Notebook: a nanobody against FAD assembly factor SdhE

Target, FAD assembly factor SdhE: MTDISLLRRKLMYRSWHRGCKETDILLGYFALKHLDKFSLNELIEYERIVDLDDYELYYYMTRKVDFPSNVSSKIMNLIIYFIEANPLCV

Starting nanobody, numbered sequentially along the chain: QVKLQESGGGLVQPGGSLRLSCASSVPISSFIAMGWYRQAPGKQRELVAGIADDGRIAYADSVKGRFTISRDDAKNTVFLQMNSLTTEDTAVYYCNALLLEDYELDQYWGQGTQVTVSS

The two are predicted to dock like this:
């Protein structure tokens, strides 16, 4: 079992089990669509996003508050695009 | 062996309603999420509605307010109530279930049920 494979599996689990109901289902379906295609660096960037405070993350994901520069804009914009441009829950 | 069986599809006029059912051969409480996808000819399969094991629900924006997903754990069945149907809802509807054990994600799909909205 490789480190990237273990990290991907752990992040899939965490995407569905963050403990904030509003973000869990959104991040769960995002992870289902995208996580198998992420590189190690993208997984590390995603892990940092999953570690954010629940309300802070929700406000970034729904564009209620601009996310700061220390949050990966690549991964966060994928999440926002998933929510807004995909017909799922946007 | 997990098996999912959809029913309730058919032909309906615009503005009409249909109720889809998805029966599972195993307890649906074992899945982290179940849901409905649809695929129109020439288009990618898209998530329509999902329901997680903790009861949280997600809807595609195009169906929000018209469709309702629900589950009945005693019957091992997930439902999709579809109201105010339009021709844009015409597609094959697929039941989906997600099993996440030991950090292994497995997806299960039904064979699909055709929904056709036509005058």
């Amino acid at each position: 079992m490789t480190d990237i494979s273990l990290l991907r599996r752990k992040l899939m689990y965490r995407s569905w089990h963050r403990g904030c109901k509003e973000t869990d289902i959104l991040l769960g379906y995002f992870a289902l669509k995208h996580l198998d295609k992420f590189s190690l660096n993208e997984l590390i960037e995603y892990e940092r996003i999953v570690d954010l405070d629940d309300y802070e993350l929700y406000y970034y994901m729904t564009r209620k508050v601009d996310f700061p520069s220390n949050v990966s804009s690549k991964i966060m914009n994928l999440i926002i695009y998933f929510i807004e441009a995909n017909p799922l829950c946007v | 062996q997990v098996k999912l069986q959809e029913s309730g599809g058919g032909l309906v006029q615009p503005g009409g309603s249909l109720r889809l059912s998805c029966a599972s051969s195993v307890p649906i409480s074992s899945f982290i999420a179940m849901g409905w996808y649809r695929q129109a000819p020439g288009k990618q399969r898209e998530l329509v509605a999902g329901i997680a094991d903790d009861g949280r629900i997600a809807y595609a924006d195009s169906v929000k307010g018209r469709f309702t997903i629900s589950r009945d754990d005693a019957k091992n069945t997930v439902f999709l109530q579809m109201n105010s149907l339009t021709t844009e809802d015409t597609a094959v509807y697929y039941c989906n279930a997600l099993l996440l054990e030991d950090y292994e994600l497995d997806q299960y799909w039904g064979q699909g049920t055709q929904v056709t909205v036509s005058s």

The binding outcomes below rest on how well predicted interfaces score, so structures and outcomes alike are computed, not measured.

1. When A33P/R56N/L105H is applied, contact with the target should strengthen, and this mutant becomes the parent. Residue 33 (CDR1) keeps its packing on target Trp16. In CDR2, Arg56 hydrogen-bonds to the backbone of target Lys21 and packs on Lys21, Glu22 and Ile25; Asn56 keeps only the Lys21 packing. In CDR3, Leu105 leaves target Met12, and His105 finds no steady partner. The whole pose shifts: binder Asp53 now hydrogen-bonds to target His17, while Glu104 loses its salt bridge with Arg9. The gain may belong to the new pose rather than to any one edit.

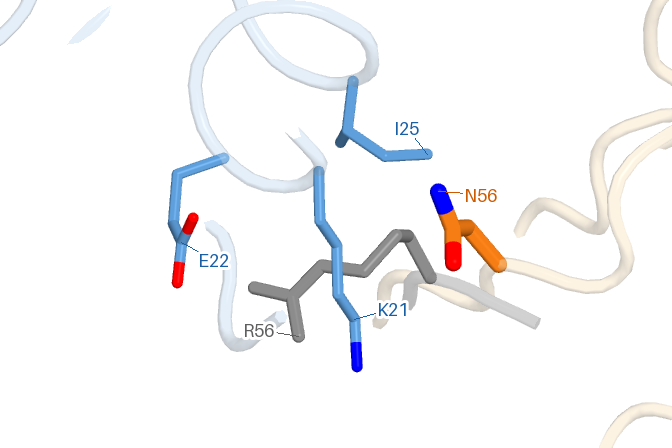
R56N beside target Lys21, Glu22 and Ile25, with the old side chain gray, the new one orange and the target's residues blue. Each close-up shows one of several predicted models, with close polar atoms joined by dashes; a bond that most other predictions lack is treated as absent in the text.

2. Our model suggests that M34V/D102G severely hinders recognition of the target, so the parent stays. Met34 (CDR1) lies at the edge of target Tyr29, and Asp102 (CDR3) at the edge of target Arg9. With both edits, the prediction finds no placement it can trust. Glycine removes a negative charge near Arg9, which may contribute, but such light contacts don't account for so large a drop.

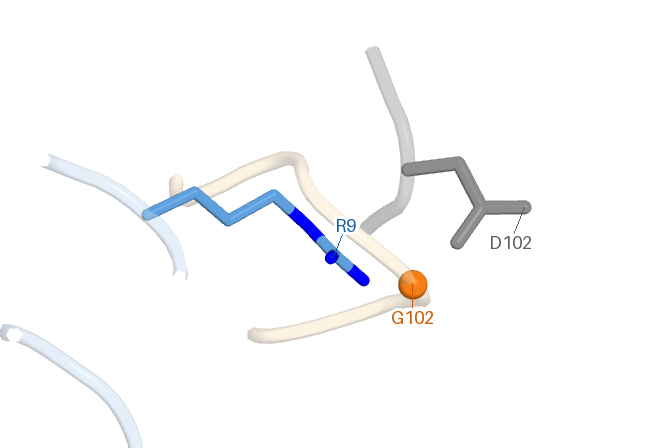
D102G near target Arg9, with the mutant laid onto the earlier design's pose.

3. Carrying Q107E, the binder is predicted to attach to the target more firmly, and the edit is kept. Gln107, late in CDR3, packs on target Leu32 and its side chain hydrogen-bonds to that residue's backbone. Glu107 keeps the packing but not the bond. Elsewhere, the side chain of Asn56 picks up a hydrogen bond to the backbone of target Lys21. One bond goes and another comes, so the contacts alone don't explain the gain.

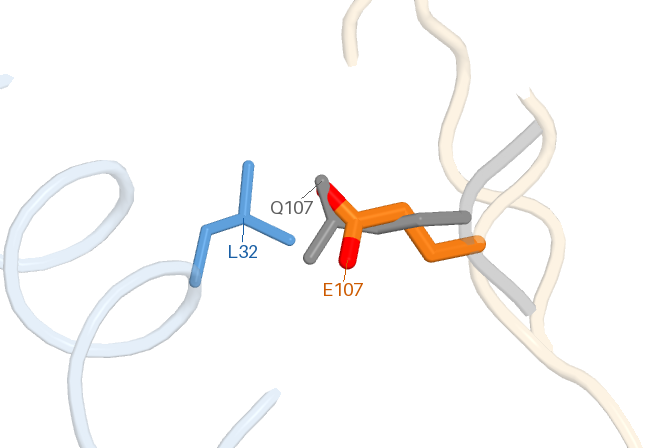
Q107E against target Leu32.

4. Introduced into the parent, A52M is predicted to produce a large loss in binding to the target, and it is dropped. Ala52 (CDR2) is a small residue packed on target Trp16. With methionine there, the model no longer docks the binder with any confidence. The long side chain may be too much for the space beside Trp16.

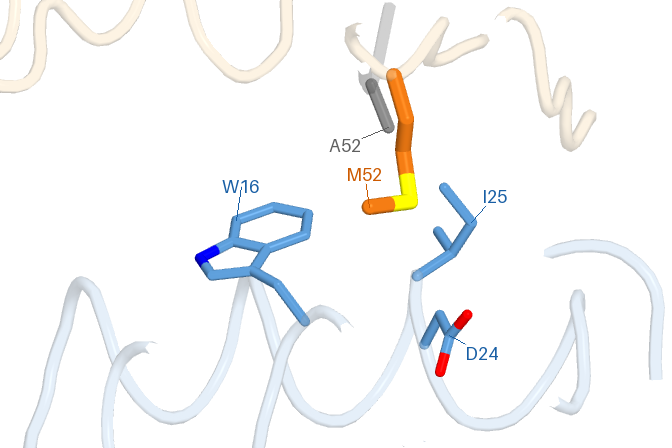
A52M near target Trp16, Asp24 and Ile25.

5. I51L/L100I/Y103R leaves the predicted hold of the binder on the target about as it was, and the parent is retained. Residue 51 (CDR2) still only grazes target Tyr29. In CDR3, Ile100 keeps Leu100's packing on Met12 and Tyr13 and adds Arg9. Tyr103 packs on target Arg9; Arg103 packs on Met1 instead, while its backbone keeps the hydrogen bond to Arg9. The first two edits swap one greasy side chain for another, which probably helps keep the balance.

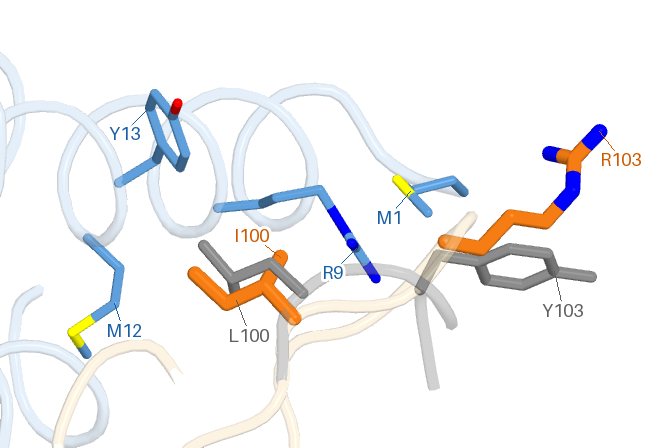
L100I and Y103R among target Met1, Arg9, Met12 and Tyr13.

6. With G50A/D53A/N56D applied, binding to the target is presumably much reduced, and the parent stands. All three positions are in CDR2. Gly50 brushes target Ile25 and Tyr29, Asp53 hydrogen-bonds to target His17, and the side chain of Asn56 both packs on Lys21 and hydrogen-bonds to its backbone. The mutant has no dependable pose, so its new contacts can't be read. Alanine cannot replace the polar link from Asp53 to His17, a plausible part of the loss, though the trio doesn't isolate it.

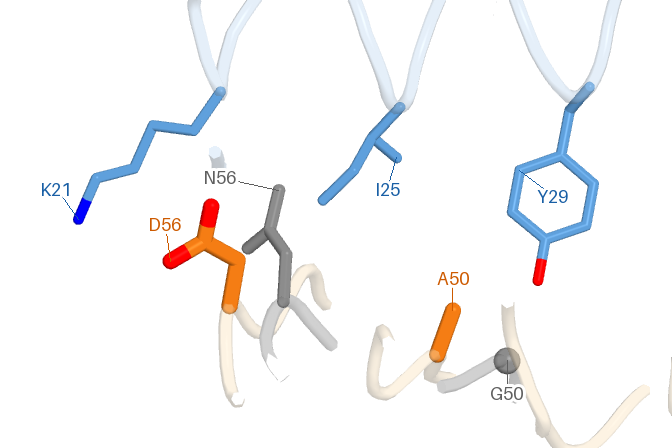
N56D and G50A near target Lys21, Ile25 and Tyr29.

7. When D54T is applied, contact with the target should strengthen, and the mutant becomes the parent. Asp54 (CDR2) sits close to target Asp24, negative facing negative. Thr54 is neutral and lightly touches Trp16 and His17. Neighbouring Asn56 gives up its hydrogen bond to the Lys21 backbone but now packs on Ile25 as well. Relief from the like charges is the likeliest reason for the gain.

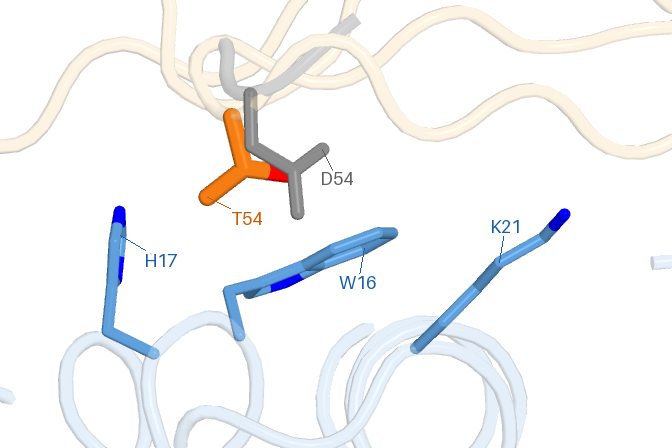
D54T near target Trp16, His17 and Lys21.

8. Our model suggests that I57E/A58T hinders recognition of the target, and the parent is unchanged. Ile57 (CDR2) grazes target Cys89 and Val90; Glu57 grazes Lys21 and Ile25 instead. Ala58 packs on target Ile25, and Thr58 reaches Tyr29 and Leu88 too. More contact at 58 therefore doesn't bring better predicted binding. Putting a charge where a greasy side chain had been may cost something, but the two edits aren't separated.

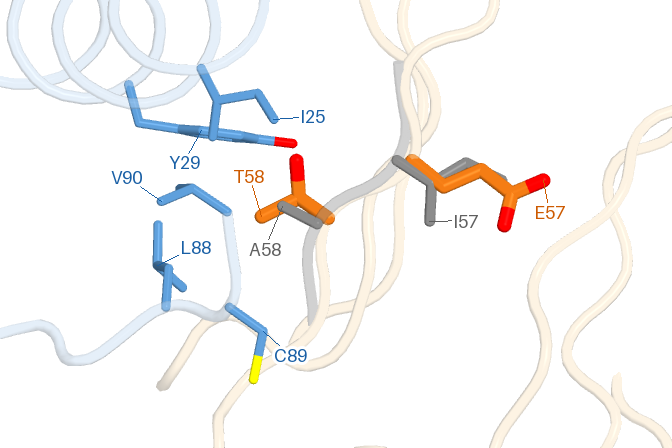
A58T and I57E around target Ile25, Tyr29, Leu88, Cys89 and Val90.

9. Carrying N56D, the binder is predicted to attach to the target with about equal firmness, and the parent stays. Asn56 (CDR2) packs on target Lys21 and Ile25, and Asp56 does the same. The new acid lies near target Asp24, an unfavorable pairing, but also beside the positive Lys21. These opposing charges may roughly cancel.

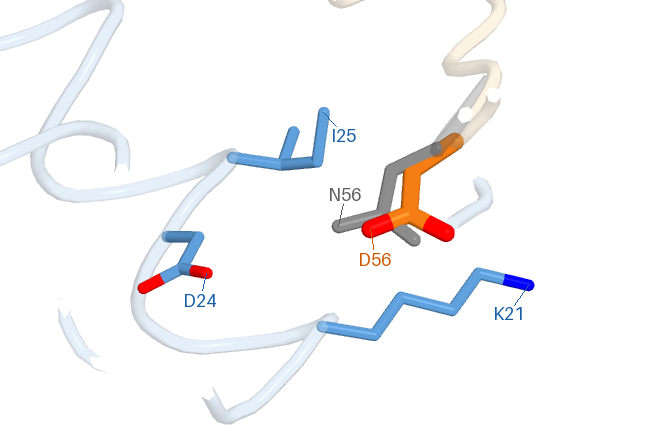
N56D among target Lys21, Asp24 and Ile25.

10. Introduced into the parent, D53P is predicted to produce a large loss in binding to the target, and it is rejected. Asp53 (CDR2) hydrogen-bonds to target His17 and packs on it. With proline, the binder has no convincing position on the target. Proline's side chain is nonpolar and can't take over the bond to His17, which probably matters here.

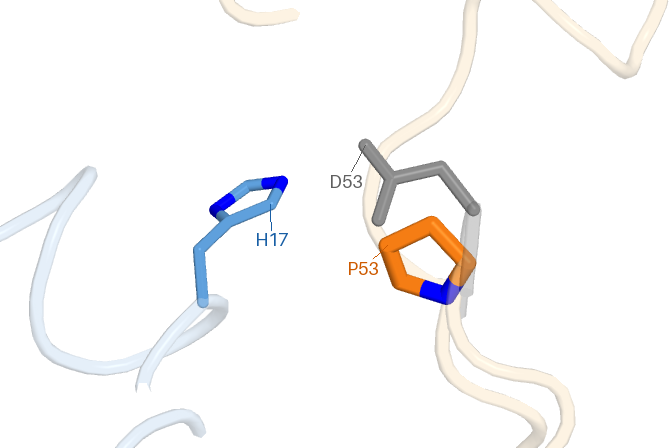
D53P facing target His17.

11. A58N leaves the predicted hold of the binder on the target far looser, and the parent is kept. Ala58 (CDR2) packs on target Ile25. Once asparagine replaces it, the docking prediction falls apart. A larger, polar side chain is probably a poor match for greasy Ile25.

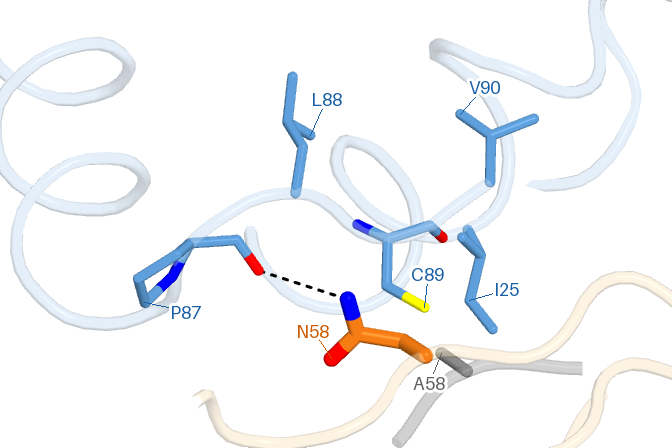
A58N near target Ile25, Pro87, Leu88, Cys89 and Val90.

12. With P33L/D53S/L98Y applied, binding to the target is presumably much reduced, and the parent remains. Pro33 (CDR1) packs on target Trp16, Asp53 (CDR2) bonds to and packs on His17, and Leu98 (CDR3) packs on Met12 and Leu32. The mutant yields no reliable pose to compare. Three contact points change together, so the loss can't be assigned to one of them.

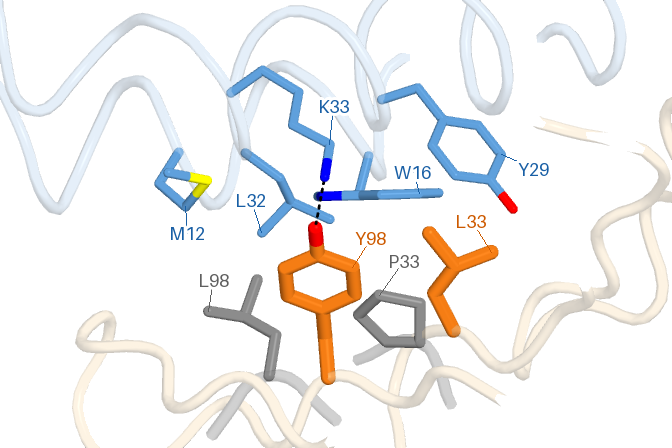
L98Y and P33L near target Met12, Trp16, Tyr29, Leu32 and Lys33.

13. When A58Y/Y103Q is applied, contact with the target should weaken greatly, and the parent stands. Tyr58 (CDR2) packs on target Ile25, Leu26 and Asn86, more than Ala58 reaches. Gln103 (CDR3) makes a backbone hydrogen bond to Arg9. Yet the backbone pairings of binder Tyr59 with Cys89 and Asp61 with Pro87 disappear, as does Leu47's packing on Leu88. The bulk of Tyr58 may push this edge of the binder away.

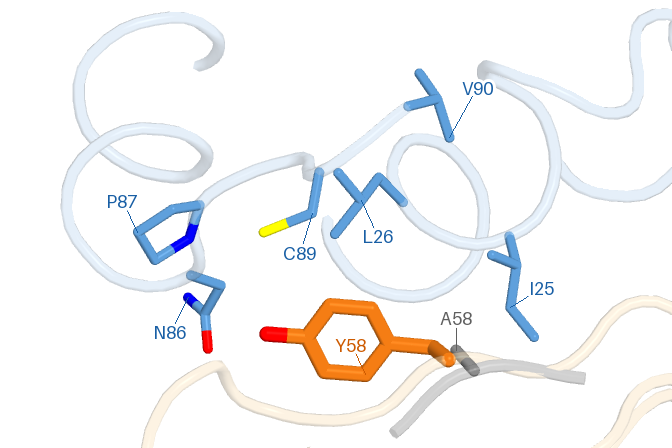
A58Y around target Ile25, Leu26, Asn86, Pro87, Cys89 and Val90.

14. Our model suggests that A52I/H105I enhances recognition of the target, and this mutant becomes the parent. Ile52 (CDR2) packs on target Trp16 as Ala52 did. In CDR3, His105 has no steady partner, whereas Ile105 packs on Arg8, Arg9 and Met12. A greasy side chain meeting Met12 probably helps, though the share due to each edit is unknown.

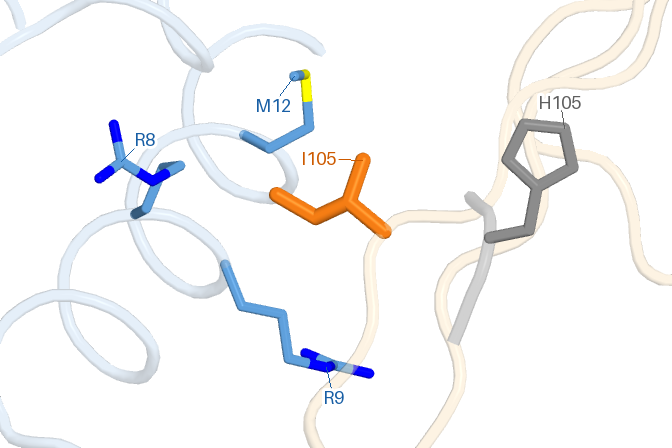
H105I near target Arg8, Arg9 and Met12, with the old binder laid onto the new pose.

15. Carrying Y103L, the binder is predicted to attach to the target with about equal firmness, so the parent stays. Tyr103 (CDR3) packs on target Met1 and Leu6; Leu103 keeps only Leu6. The surviving greasy contact may be enough at this spot.

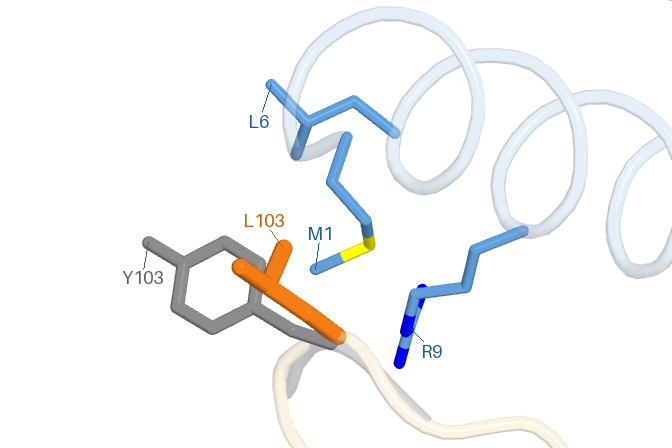
Y103L near target Met1, Leu6 and Arg9.

16. Introduced into the parent, P33A/I105L is predicted to produce a large loss in binding to the target, and both edits are dropped. Ala33 (CDR1) still packs on target Trp16. Leu105 (CDR3) keeps Met12 but loses Arg8 and Arg9. Binder Asp53 also stops packing on His17, while Asn56 regains its side-chain bond to the Lys21 backbone. The thinner contact at 105 may contribute, but it hardly explains so large a fall.

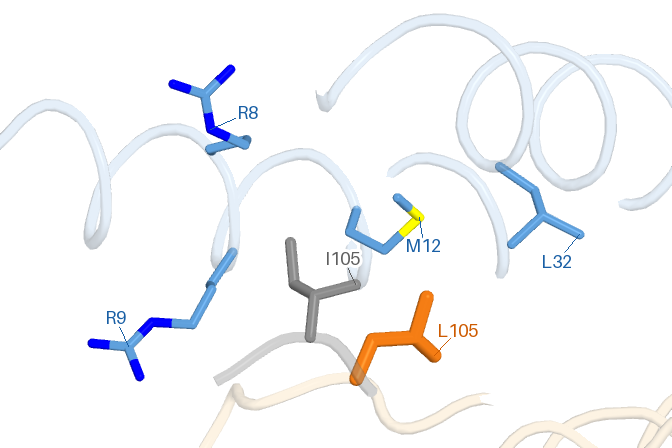
I105L near target Arg8, Arg9, Met12 and Leu32.

17. I32V/L98Y leaves the predicted hold of the binder on the target far looser, and the parent is retained. Val32 (CDR1) still packs on target Trp16 and His17. Tyr98 (CDR3) keeps Leu32 but loses Met12. Further off, Asp61's side-chain bond to the Cys89 backbone and Glu101's backbone bond to Arg9 are lost. Bulky Tyr98 may disturb the fit, though the pair leaves this unproven.

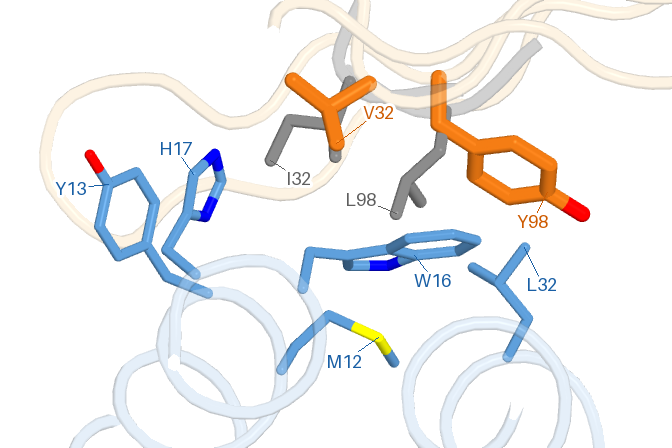
I32V and L98Y among target Met12, Tyr13, Trp16, His17 and Leu32.

18. With Y59L/Y103F applied, binding to the target is presumably maintained at about the same level, and the parent stays. Leu59 (CDR2) keeps the backbone-to-backbone hydrogen bond with target Cys89, which doesn't rely on the side chain. Phe103 (CDR3) stays on Met1 but leaves Leu6. Ala58 moves its packing from Ile25 to Tyr29.

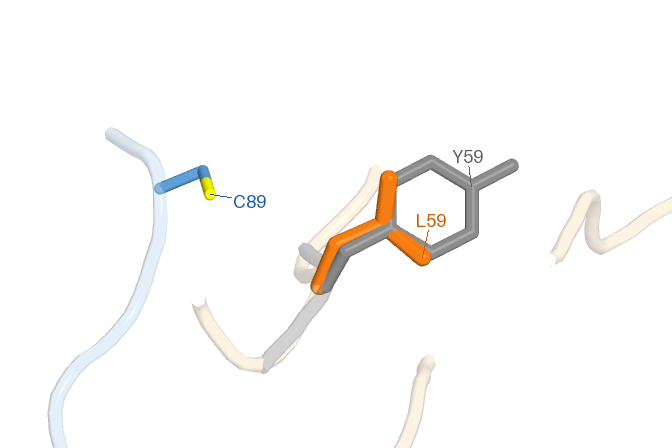
Y59L beside target Cys89.

19. When L100M/E107Q is applied, contact with the target should persist about unchanged, and the parent stands. Both edits are in CDR3. Met100 keeps target Met12 and Tyr13 and adds Arg9; Gln107 still packs on Leu32. Glu101's backbone bond to Arg9 is lost. The preserved greasy packing probably accounts for the steady result.

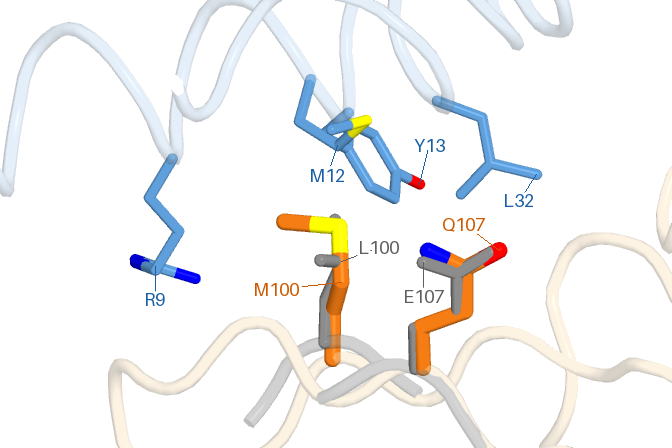
L100M and E107Q near target Arg9, Met12, Tyr13 and Leu32.

The best design is the mutant from trial 14, predicted to bind far better than the starting nanobody. It carries A33P/A52I/D54T/R56N/L105I/Q107E: QVKLQESGGGLVQPGGSLRLSCASSVPISSFIPMGWYRQAPGKQRELVAGIIDTGNIAYADSVKGRFTISRDDAKNTVFLQMNSLTTEDTAVYYCNALLLEDYEIDEYWGQGTQVTVSS

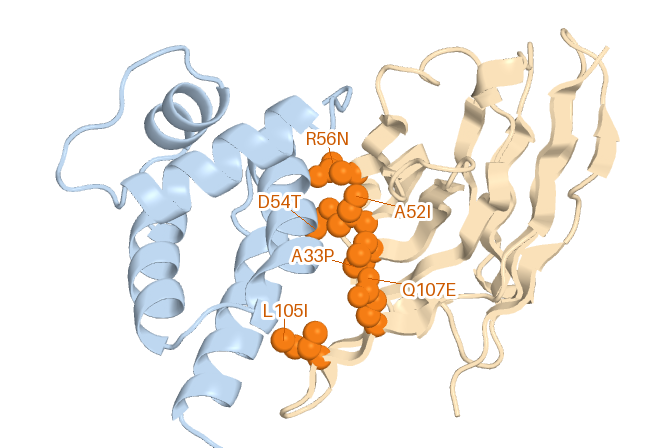
The whole final complex, with the target pale blue, the binder pale orange and the side chains that differ from the start as orange spheres.

What the predictions favor is a greasy core with a few well-placed polar contacts. Trp16 takes Ile32, Pro33 and Ile52, but methionine at 52 fails. Met12, Tyr13 and Leu32 take Leu98 and Leu100; position 100 also accepts isoleucine or methionine in company, while both mutants with Tyr98 lose badly. Ile105 suits the Arg8, Arg9 and Met12 patch, though its gain came alongside A52I and its loss alongside P33A.

Asp53 should stay facing His17, since every mutant that replaces it fares far worse, D53P on its own. Position 58 should stay small: asparagine alone fails, and threonine and tyrosine lose in pairs. Near Asp24, neutral Thr54 beats aspartate, yet Asp56 is tolerated. Glu107 improves on glutamine in one parent, but the reverse edit, paired with L100M, changes little in a later one. Position 103 is forgiving, with leucine accepted alone and arginine or phenylalanine in company. The backbone pairings of residues 59 and 61 with Cys89 and Pro87 are worth protecting from bulk nearby. The roles of Gly50, Met34 and Asp102 remain unresolved, because each was changed only in a losing combination.